Student: The target is a YgiT-type zinc finger domain-containing protein from unclassified Lachnospiraceae, possibly just one domain of it.

Target sequence: MKTCICDKCKKEIKINIEEMVIGHDNDGEEIIEQFFICPECNAHYTVFISDKFMRTKMRIMQGLMGKTYNQNARNALLKEMQEHFKKLKAKYNRT

Starting nanobody: QVQLQESGGGLVQAGGSLRLSCAASGNASAFYWMGWYRQAPGKEREFVAAITIGGRTNYADSVKGRFTISRDNAKNTVYLQMNSLKPEDTAVYYCASIFLDYWGQGTQVTVSS

Here is the predicted structure of the unmutated complex.
Amino acid sequence: MKTCICDKCKKEIKINIEEMVIGHDNDGEEIIEQFFICPECNAHYTVFISDKFMRTKMRIMQGLMGKTYNQNARNALLKEMQEHFKKLKAKYNRT
Amino acid sequence: QVQLQESGGGLVQAGGSLRLSCAASGNASAFYWMGWYRQAPGKEREFVAAITIGGRTNYADSVKGRFTISRDNAKNTVYLQMNSLKPEDTAVYYCASIFLDYWGQGTQVTVSS
């Protein structure tokens, strides 16, 4: 059972991951959030956000795994994805 | 501290089924984006299937319609249900945490004709 301590109410809670579309980019592509709600205090917690850029990079990373001699490319791609997630998180979860 | 342990491999006749499991422990981000890859003797590892924390899936063309990836977030476990197995599916199957670029030890699947 996957659990954590809720930052708001401080209770140990079970995590149930949900997904919703939270917006669209200029080309009409979905912005998708994975999140969970604390069952005790209803606090909203974002786990991941993806847009078209992020989903494209995920597919590239998926294809690079298991290949010989591309560790630097994988490291650079993972770093790029981490930075992009920070930008998405700030844009959509700024409170 | 991340550990990935595959199980469920074995010997099965063509047309049969197997269900692989990957029990994951450690860093929470290890579970965000999980995949199955496989490696036949003398070949590079190849992608089989992946699943996100939110349950979105994708598959290699060679396994679409036959294999299903799923997850149980309560157990931190990812599954690969393999149906209609063919001899060309014979390989070591690896669970992977894609965001961490990290692999399990692998489980052998052998499909006899």

How does the nanobody sit?

Tutor: All structures and binding outcomes here are computed, not measured. Numbering runs sequentially along each chain, without an antibody scheme. The binder's CDR2 meets the target's Ile17 and strand residues Glu19, Gln34 and Val47. Trp33 in CDR1 lies against the target's helical Met58, Met61, Gln62 and Met81. CDR3 reaches the target's Phe48, Met65, Arg74 and Met81, while the framework covers its loop at Met65 and Gly66.

Student: What happens with Trp33Met in CDR1 and Ile53Val in CDR2 together?

Tutor: Predicted binding is about the same. Met33 keeps only the target's Met58 from tryptophan's partners, and Val53 loses the target's Val47. The binder's Ala28 picks up Val47 and its Tyr32 finds Phe48 and Met58, which may compensate. The starting design stays.

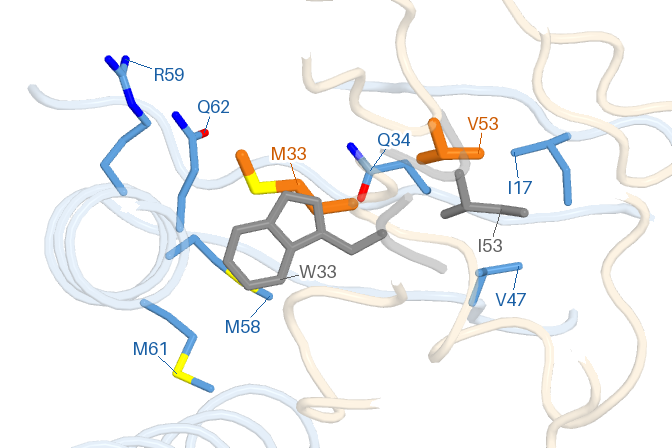
Trp33Met and Ile53Val near the target's Met58, Ile17 and Gln34, with old side chains gray, new ones orange and target residues blue. Each close-up shows one of several predicted models, with close polar atoms joined by dashes; the text counts only contacts that most of the models share.

Student: And Arg56Lys in CDR2 with Ile98Phe in CDR3?

Tutor: That mutant comes out far behind in the prediction. Lys56 loses arginine's salt bridge to the target's Glu19. Phe98 keeps the target's Met65 and adds Gln62, but the binder's Trp33 slips off Met81. This pair alone cannot tell us which mutation is responsible.

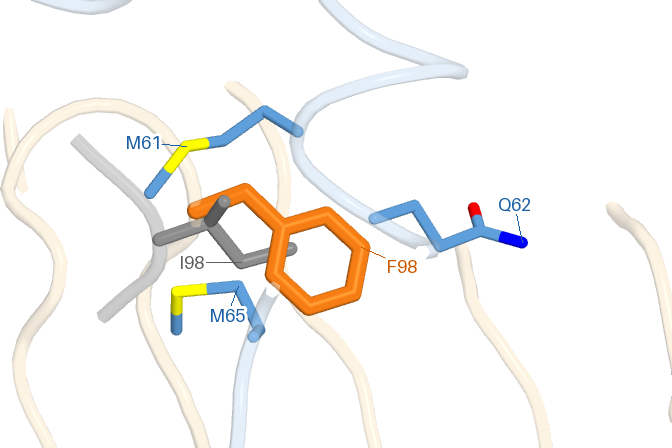
Ile98Phe beside the target's Met61, Gln62 and Met65.

Student: What about Arg56Lys by itself?

Tutor: Predicted affinity is essentially unchanged, so it is not adopted. The bridge to the target's Glu19 goes and Lys56 finds no lasting partner, though the binder's Tyr32 gains a hydrogen bond to the target's Ser50. This suggests that the bulky Phe98, alone or in combination, caused the previous drop.

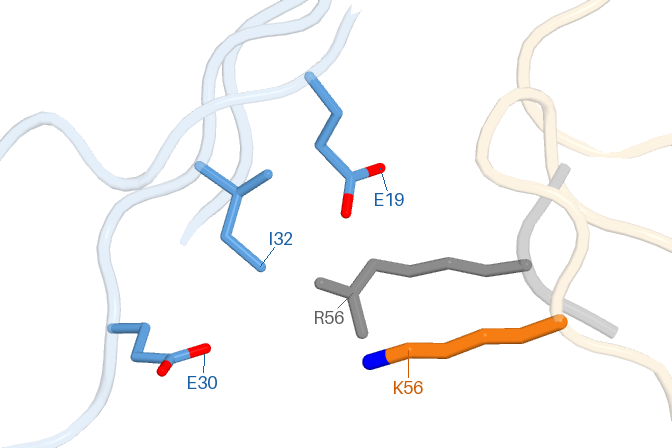
Arg56Lys with the target's Glu19, Glu30 and Ile32.

Student: Suppose Ile53Val is paired with its neighbour Gly54Asn?

Tutor: The pair is expected to hurt. Asn54 hydrogen-bonds to the target's Glu19, which glycine only grazed, but Val53 loses the target's Ile17 and Val47, keeping just Gln34. The new polar contact may not repay the lost hydrophobic ones.

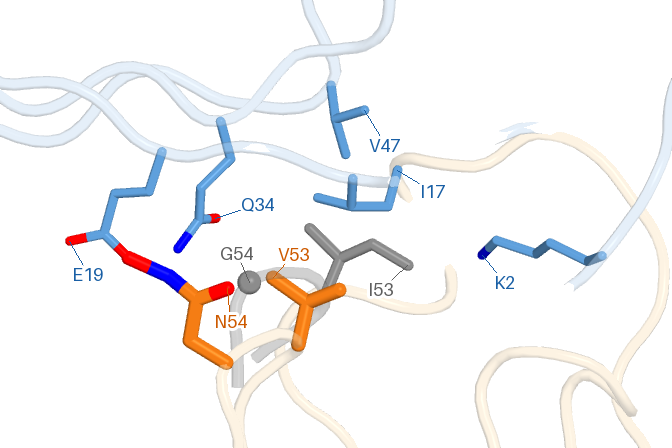
Ile53Val and Gly54Asn near the target's Ile17, Glu19, Gln34 and Val47.

Student: How does Phe31Ile in CDR1 fare?

Tutor: Predicted binding is weaker. Isoleucine rests against the target's Lys2, which phenylalanine only brushed, while the binder's Ile53 loses the target's Val47. Perhaps the ring helps shape the binder's loops, but the contacts leave that open.

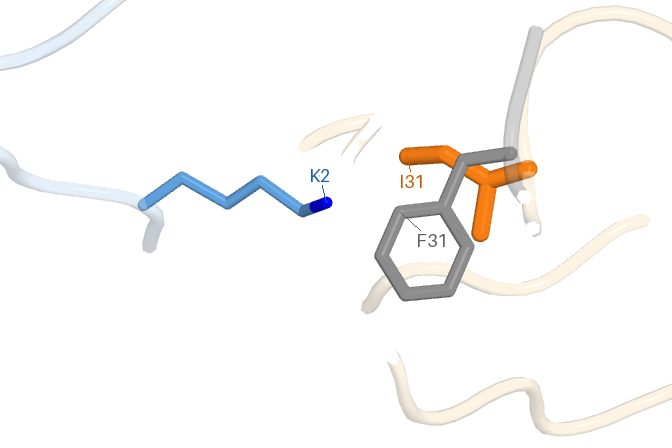
Phe31Ile beside the target's Lys2.

Student: What about a larger side chain, Ile53Trp?

Tutor: It is expected to be a weaker binder. Tryptophan still meets the target's Ile17 and Gln34 but loses Val47, and the binder's Trp33 leaves Met61 and Met81. The broad ring probably fits this patch less well than a compact aliphatic group.

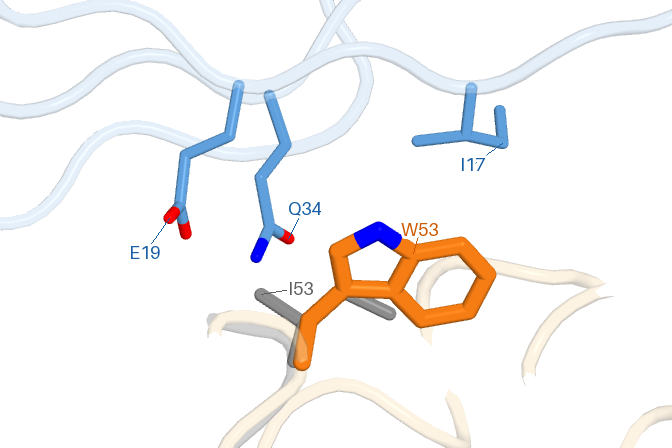
Ile53Trp near the target's Ile17, Glu19 and Gln34, with the old binder laid onto the new pose.

Student: And Asp101Gly in CDR3?

Tutor: Predicted affinity is much lower. Aspartate forms a salt bridge with the target's Arg74, hydrogen-bonds to Gln71 and touches Met61. Glycine offers none of this and only skims Met65. That helix seems to want an acidic partner, and glycine may also loosen the binder's loop.

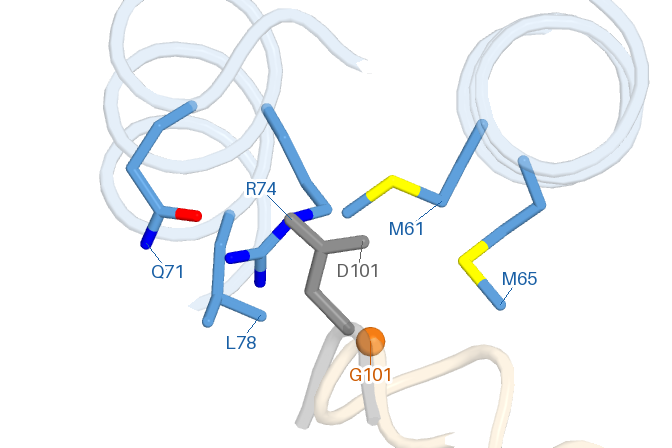
Asp101Gly with the target's Met61, Met65, Gln71 and Arg74.

Student: What do Ile53Leu and, in CDR3, Leu100Ile do together?

Tutor: They come out ahead in the prediction, making this the best design so far. Leu53 keeps the target's Ile17, Gln34 and Val47. Ile100 lightly touches the target's Leu78 and Gln82, where leucine had no stable contact. The binder's Ser29 now meets Phe85, and its Tyr32 reaches Phe48 and hydrogen-bonds to Ser50, although Trp33 loses Met61 and Met81. A subtle reseating may explain the gain, but neither mutation can take sole credit.

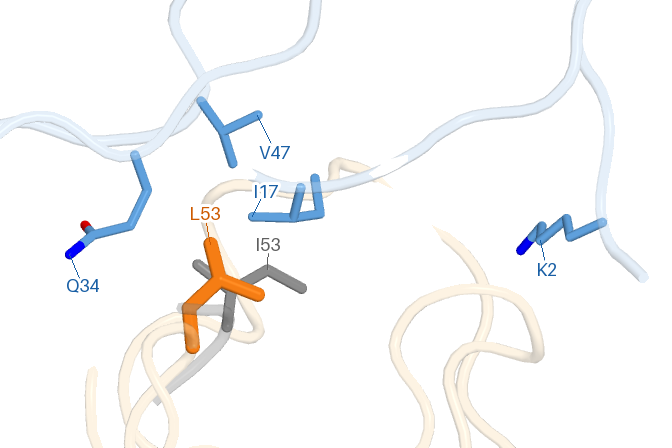
Ile53Leu near the target's Ile17, Gln34 and Val47.

Student: Building on that, what about Asn58Gly in CDR2?

Tutor: It is expected to hurt badly. The binder's asparagine hydrogen-bonds to the target's Gln62, and with glycine the complex cannot be placed reliably. Losing that bond or adding backbone flexibility could be responsible.

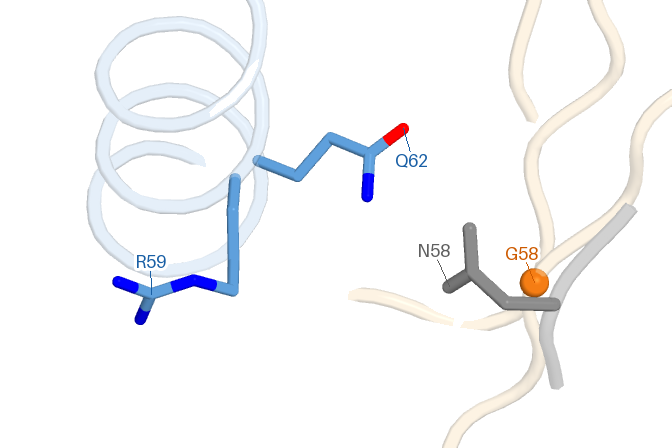
Asn58Gly with the target's Arg59 and Gln62.

Student: And Arg56Thr?

Tutor: Predicted binding is far weaker. Threonine loses the bridge to the target's Glu19 and only grazes Gln62, while the binder's Ser29 and Tyr32 lose the target's Phe85 and Ser50. Lysine lost the same bridge harmlessly in the starting design, so length or positive charge may matter more than the bridge itself.

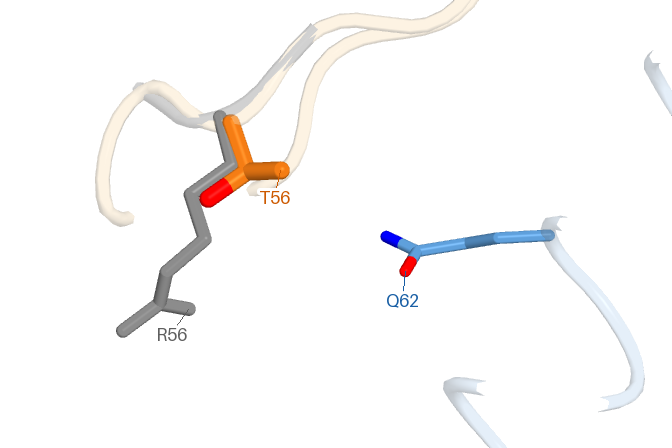
Arg56Thr near the target's Gln62, with the old binder laid onto the new pose.

Student: What does Ile98Lys do?

Tutor: Predicted affinity falls sharply. In the best design so far, Ile98 nestles among the target's Met58, Met61, Gln62 and Met65. Lysine retains only Met65, and the binder shifts position. Burying a charge among methionines is probably costly.

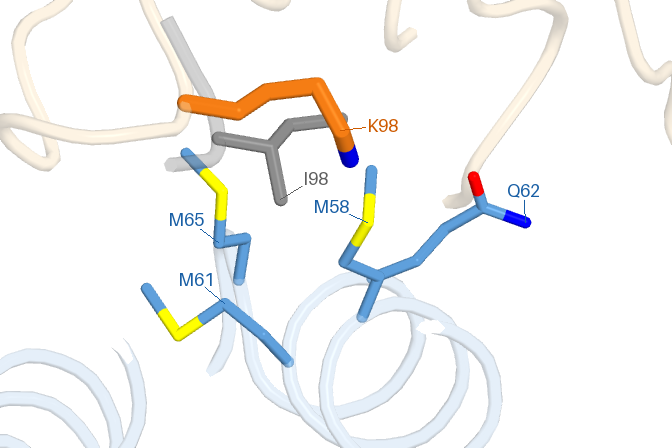
Ile98Lys among the target's Met58, Met61, Gln62 and Met65.

Student: How about Leu53Val alone?

Tutor: It comes out behind in the prediction. Valine touches the same target residues, Ile17, Gln34 and Val47, but the binder's Ser29 loses Phe85 and its Tyr32 trades the Ser50 hydrogen bond for one to Val47's backbone. The shorter side chain may seat the binder differently.

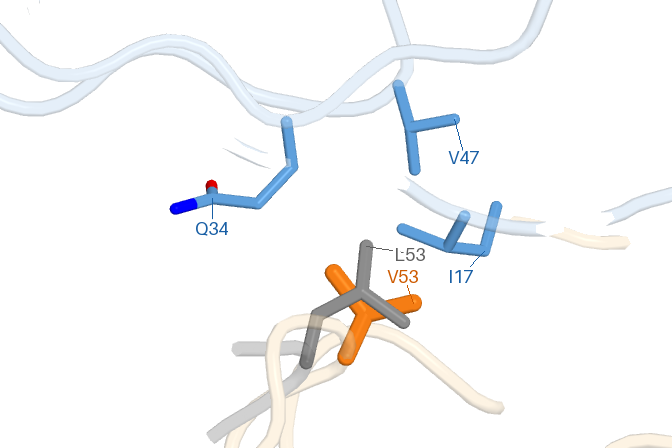
Leu53Val with the target's Ile17, Gln34 and Val47.

Student: And Trp33Met alone, on this background?

Tutor: This is expected to help, and it becomes the best design so far. Tryptophan here touches the target's Met58 and Arg59 and hydrogen-bonds to Gln62, whereas methionine keeps only Met58. The binder's Glu44 gains the target's Lys67, and Tyr32 loses its bond to Ser50. The contacts do not explain the gain well, though a flexible side chain may fit the helix more easily. Its earlier neutral showing came alongside Val53, which may have masked a benefit.

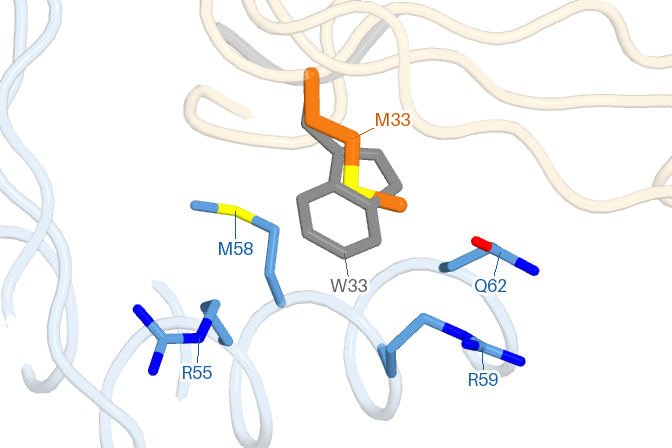
Trp33Met beside the target's Arg55, Met58, Arg59 and Gln62.

Student: From there, what about Gly54Pro with Ser97Arg in CDR3?

Tutor: The mutant is expected to be a much weaker binder, with no dependable placement on the target. Gly54 lay just within reach of the target's Glu19 and Gln34, and Ser97 of its Met65. Proline could distort CDR2 and arginine could crowd CDR3, but their effects cannot be separated.

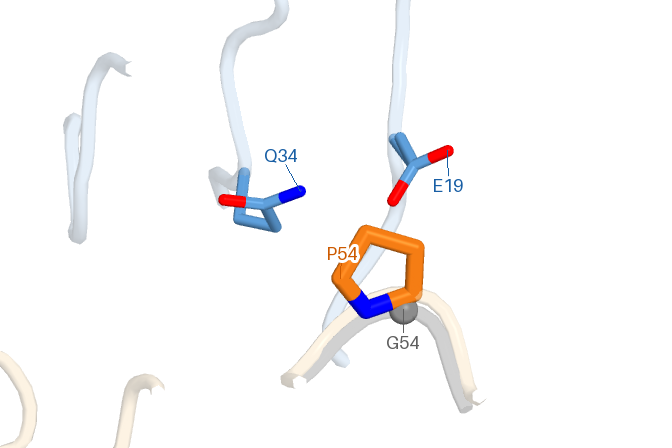
Gly54Pro near the target's Glu19 and Gln34, with the mutant laid onto the earlier design's pose.

Student: And Ser97Lys with Phe99Ser, both in CDR3?

Tutor: These fall far behind in the prediction, again without a trustworthy arrangement. The binder's Phe99 had filled a largely hydrophobic site formed by the target's Phe48, Met58, Met81, Gln82 and Phe85. Serine is too small to do that, but placing lysine near the target's Met65 could be equally to blame.

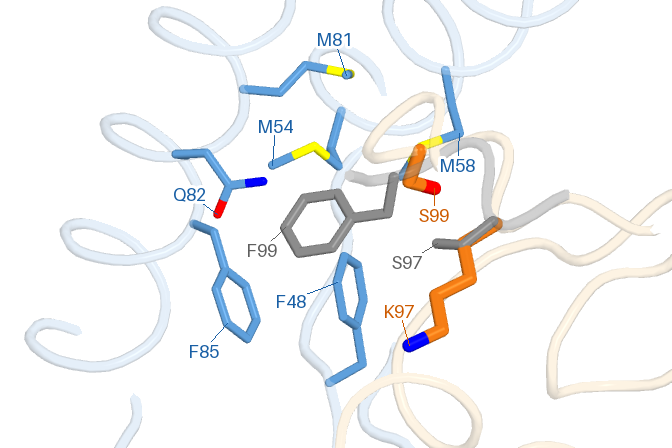
Phe99Ser and Ser97Lys near the target's Phe48, Met58, Met81 and Phe85, with the mutant laid onto the earlier design's pose.

Student: What if a side chain is removed with Leu53Gly?

Tutor: Predicted binding is weaker. Glycine makes a backbone hydrogen bond to the target's Gln34 but leaves Ile17 and Val47, and the binder's Arg56 ends up near the target's like-charged Arg55. The lost hydrophobic cover probably outweighs the new bond.

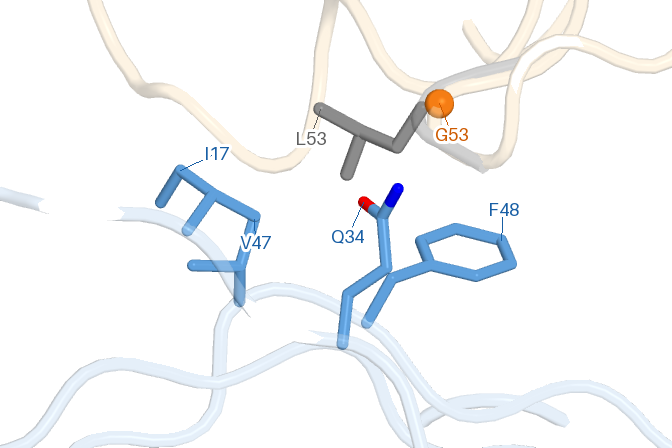
Leu53Gly with the target's Ile17, Gln34, Val47 and Phe48.

Student: How does Tyr32Ile in CDR1 do?

Tutor: Predicted affinity is lower. Tyrosine spans the target's Gln34, Phe48 and Met58, while isoleucine reaches only Phe48. The binder's Asp101 gains a hydrogen bond to Gln71, but that apparently cannot replace a ring linking the target's strands and helix.

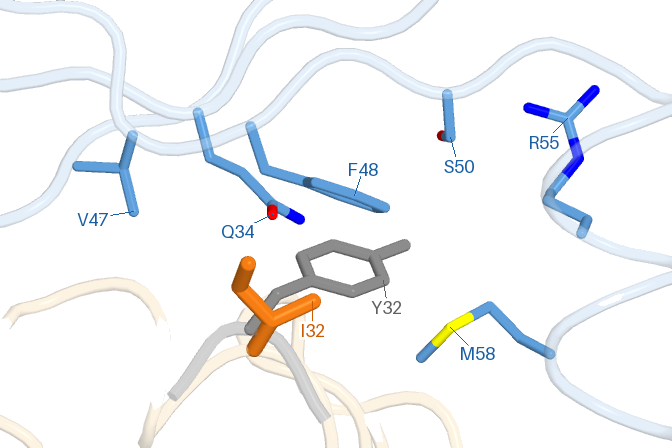
Tyr32Ile near the target's Gln34, Phe48 and Met58.

Student: And Ile98Asn?

Tutor: It is expected to hurt greatly. Asparagine keeps the target's Met65 but loses Met58, Met61 and Gln62, and the binder's Trp103 leaves Gly66. As it is uncharged, polarity alone may be enough to spoil this site.

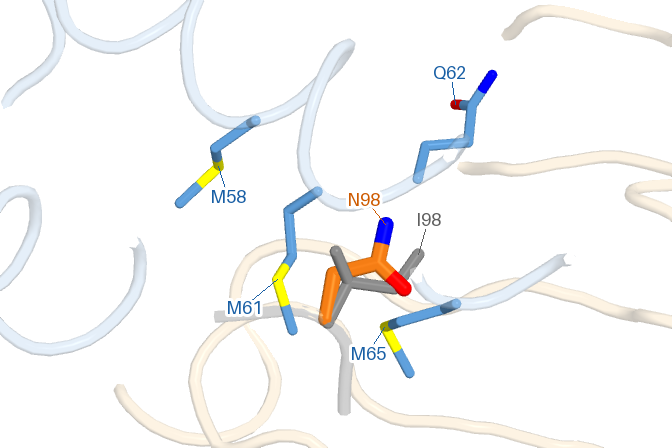
Ile98Asn among the target's Met58, Met61, Gln62 and Met65.

Student: What about Tyr32Trp?

Tutor: That comes out behind in the prediction. Tryptophan keeps the target's Phe48 and Met58, adds Ser50 and hydrogen-bonds to Gln34. However, the binder's Ser29 loses Phe85, and its Phe99 loses a backbone hydrogen bond to Gln82. The larger ring may gain locally while disturbing its neighbours.

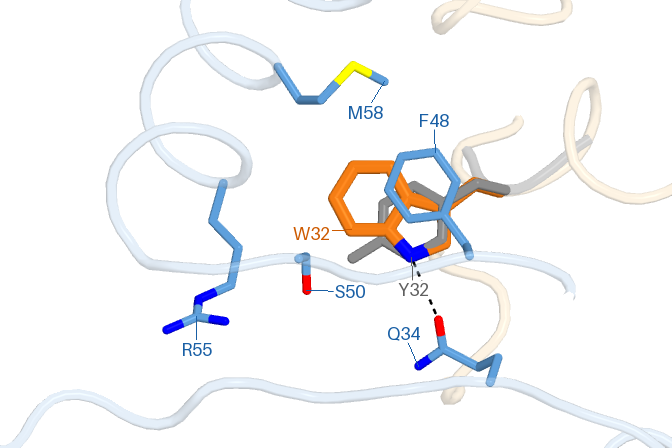
Tyr32Trp near the target's Gln34, Phe48, Ser50 and Met58.

Student: Which design is best overall?

Tutor: The one carrying Trp33Met, Ile53Leu and Leu100Ile. Its predicted binding is stronger than the starting design's, and its interface is modelled with confidence.

Final sequence: QVQLQESGGGLVQAGGSLRLSCAASGNASAFYMMGWYRQAPGKEREFVAAITLGGRTNYADSVKGRFTISRDNAKNTVYLQMNSLKPEDTAVYYCASIFIDYWGQGTQVTVSS

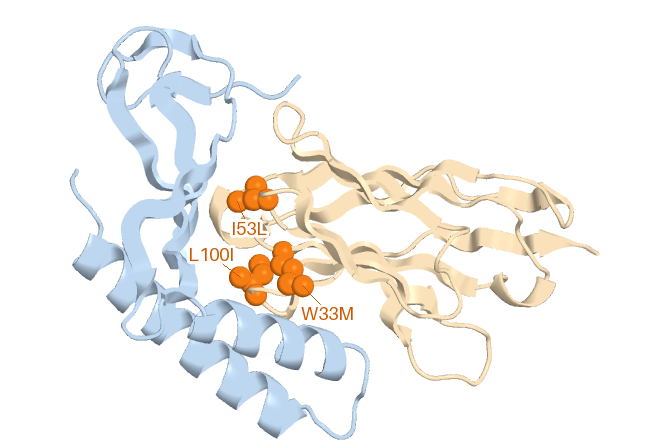
The whole final complex, with the target pale blue, the binder pale orange and side chains that differ from the start as orange spheres.

Student: So what does this target want from a binder?

Tutor: The predictions favor hydrophobic CDR3 side chains against its methionine-rich face. That means isoleucine at binder position 98, against the target's Met58, Met61 and Met65, and probably phenylalanine at 99, between Phe48, Met81 and Phe85, though 99 never changes alone. They favor leucine at 53 over the target's Ile17 and Val47, accompanied by isoleucine at 100. In CDR1 they prefer phenylalanine at 31, tyrosine at 32 and, in that setting, methionine at 33.

Among polar positions, they favor the binder's Asp101 opposite the target's Arg74, Asn58 opposite Gln62, and a long, positively charged side chain at 56.

They disfavor polar or charged residues at 98, and probably an aromatic one, along with glycine at 58 or 101 and side chains smaller or much larger than leucine at 53. Proline at 54 and long basic residues at 97 are suspect, but appear only in pairs. Throughout, predicted binding seems to depend more on how the whole binder fits than on extra contacts at any one residue.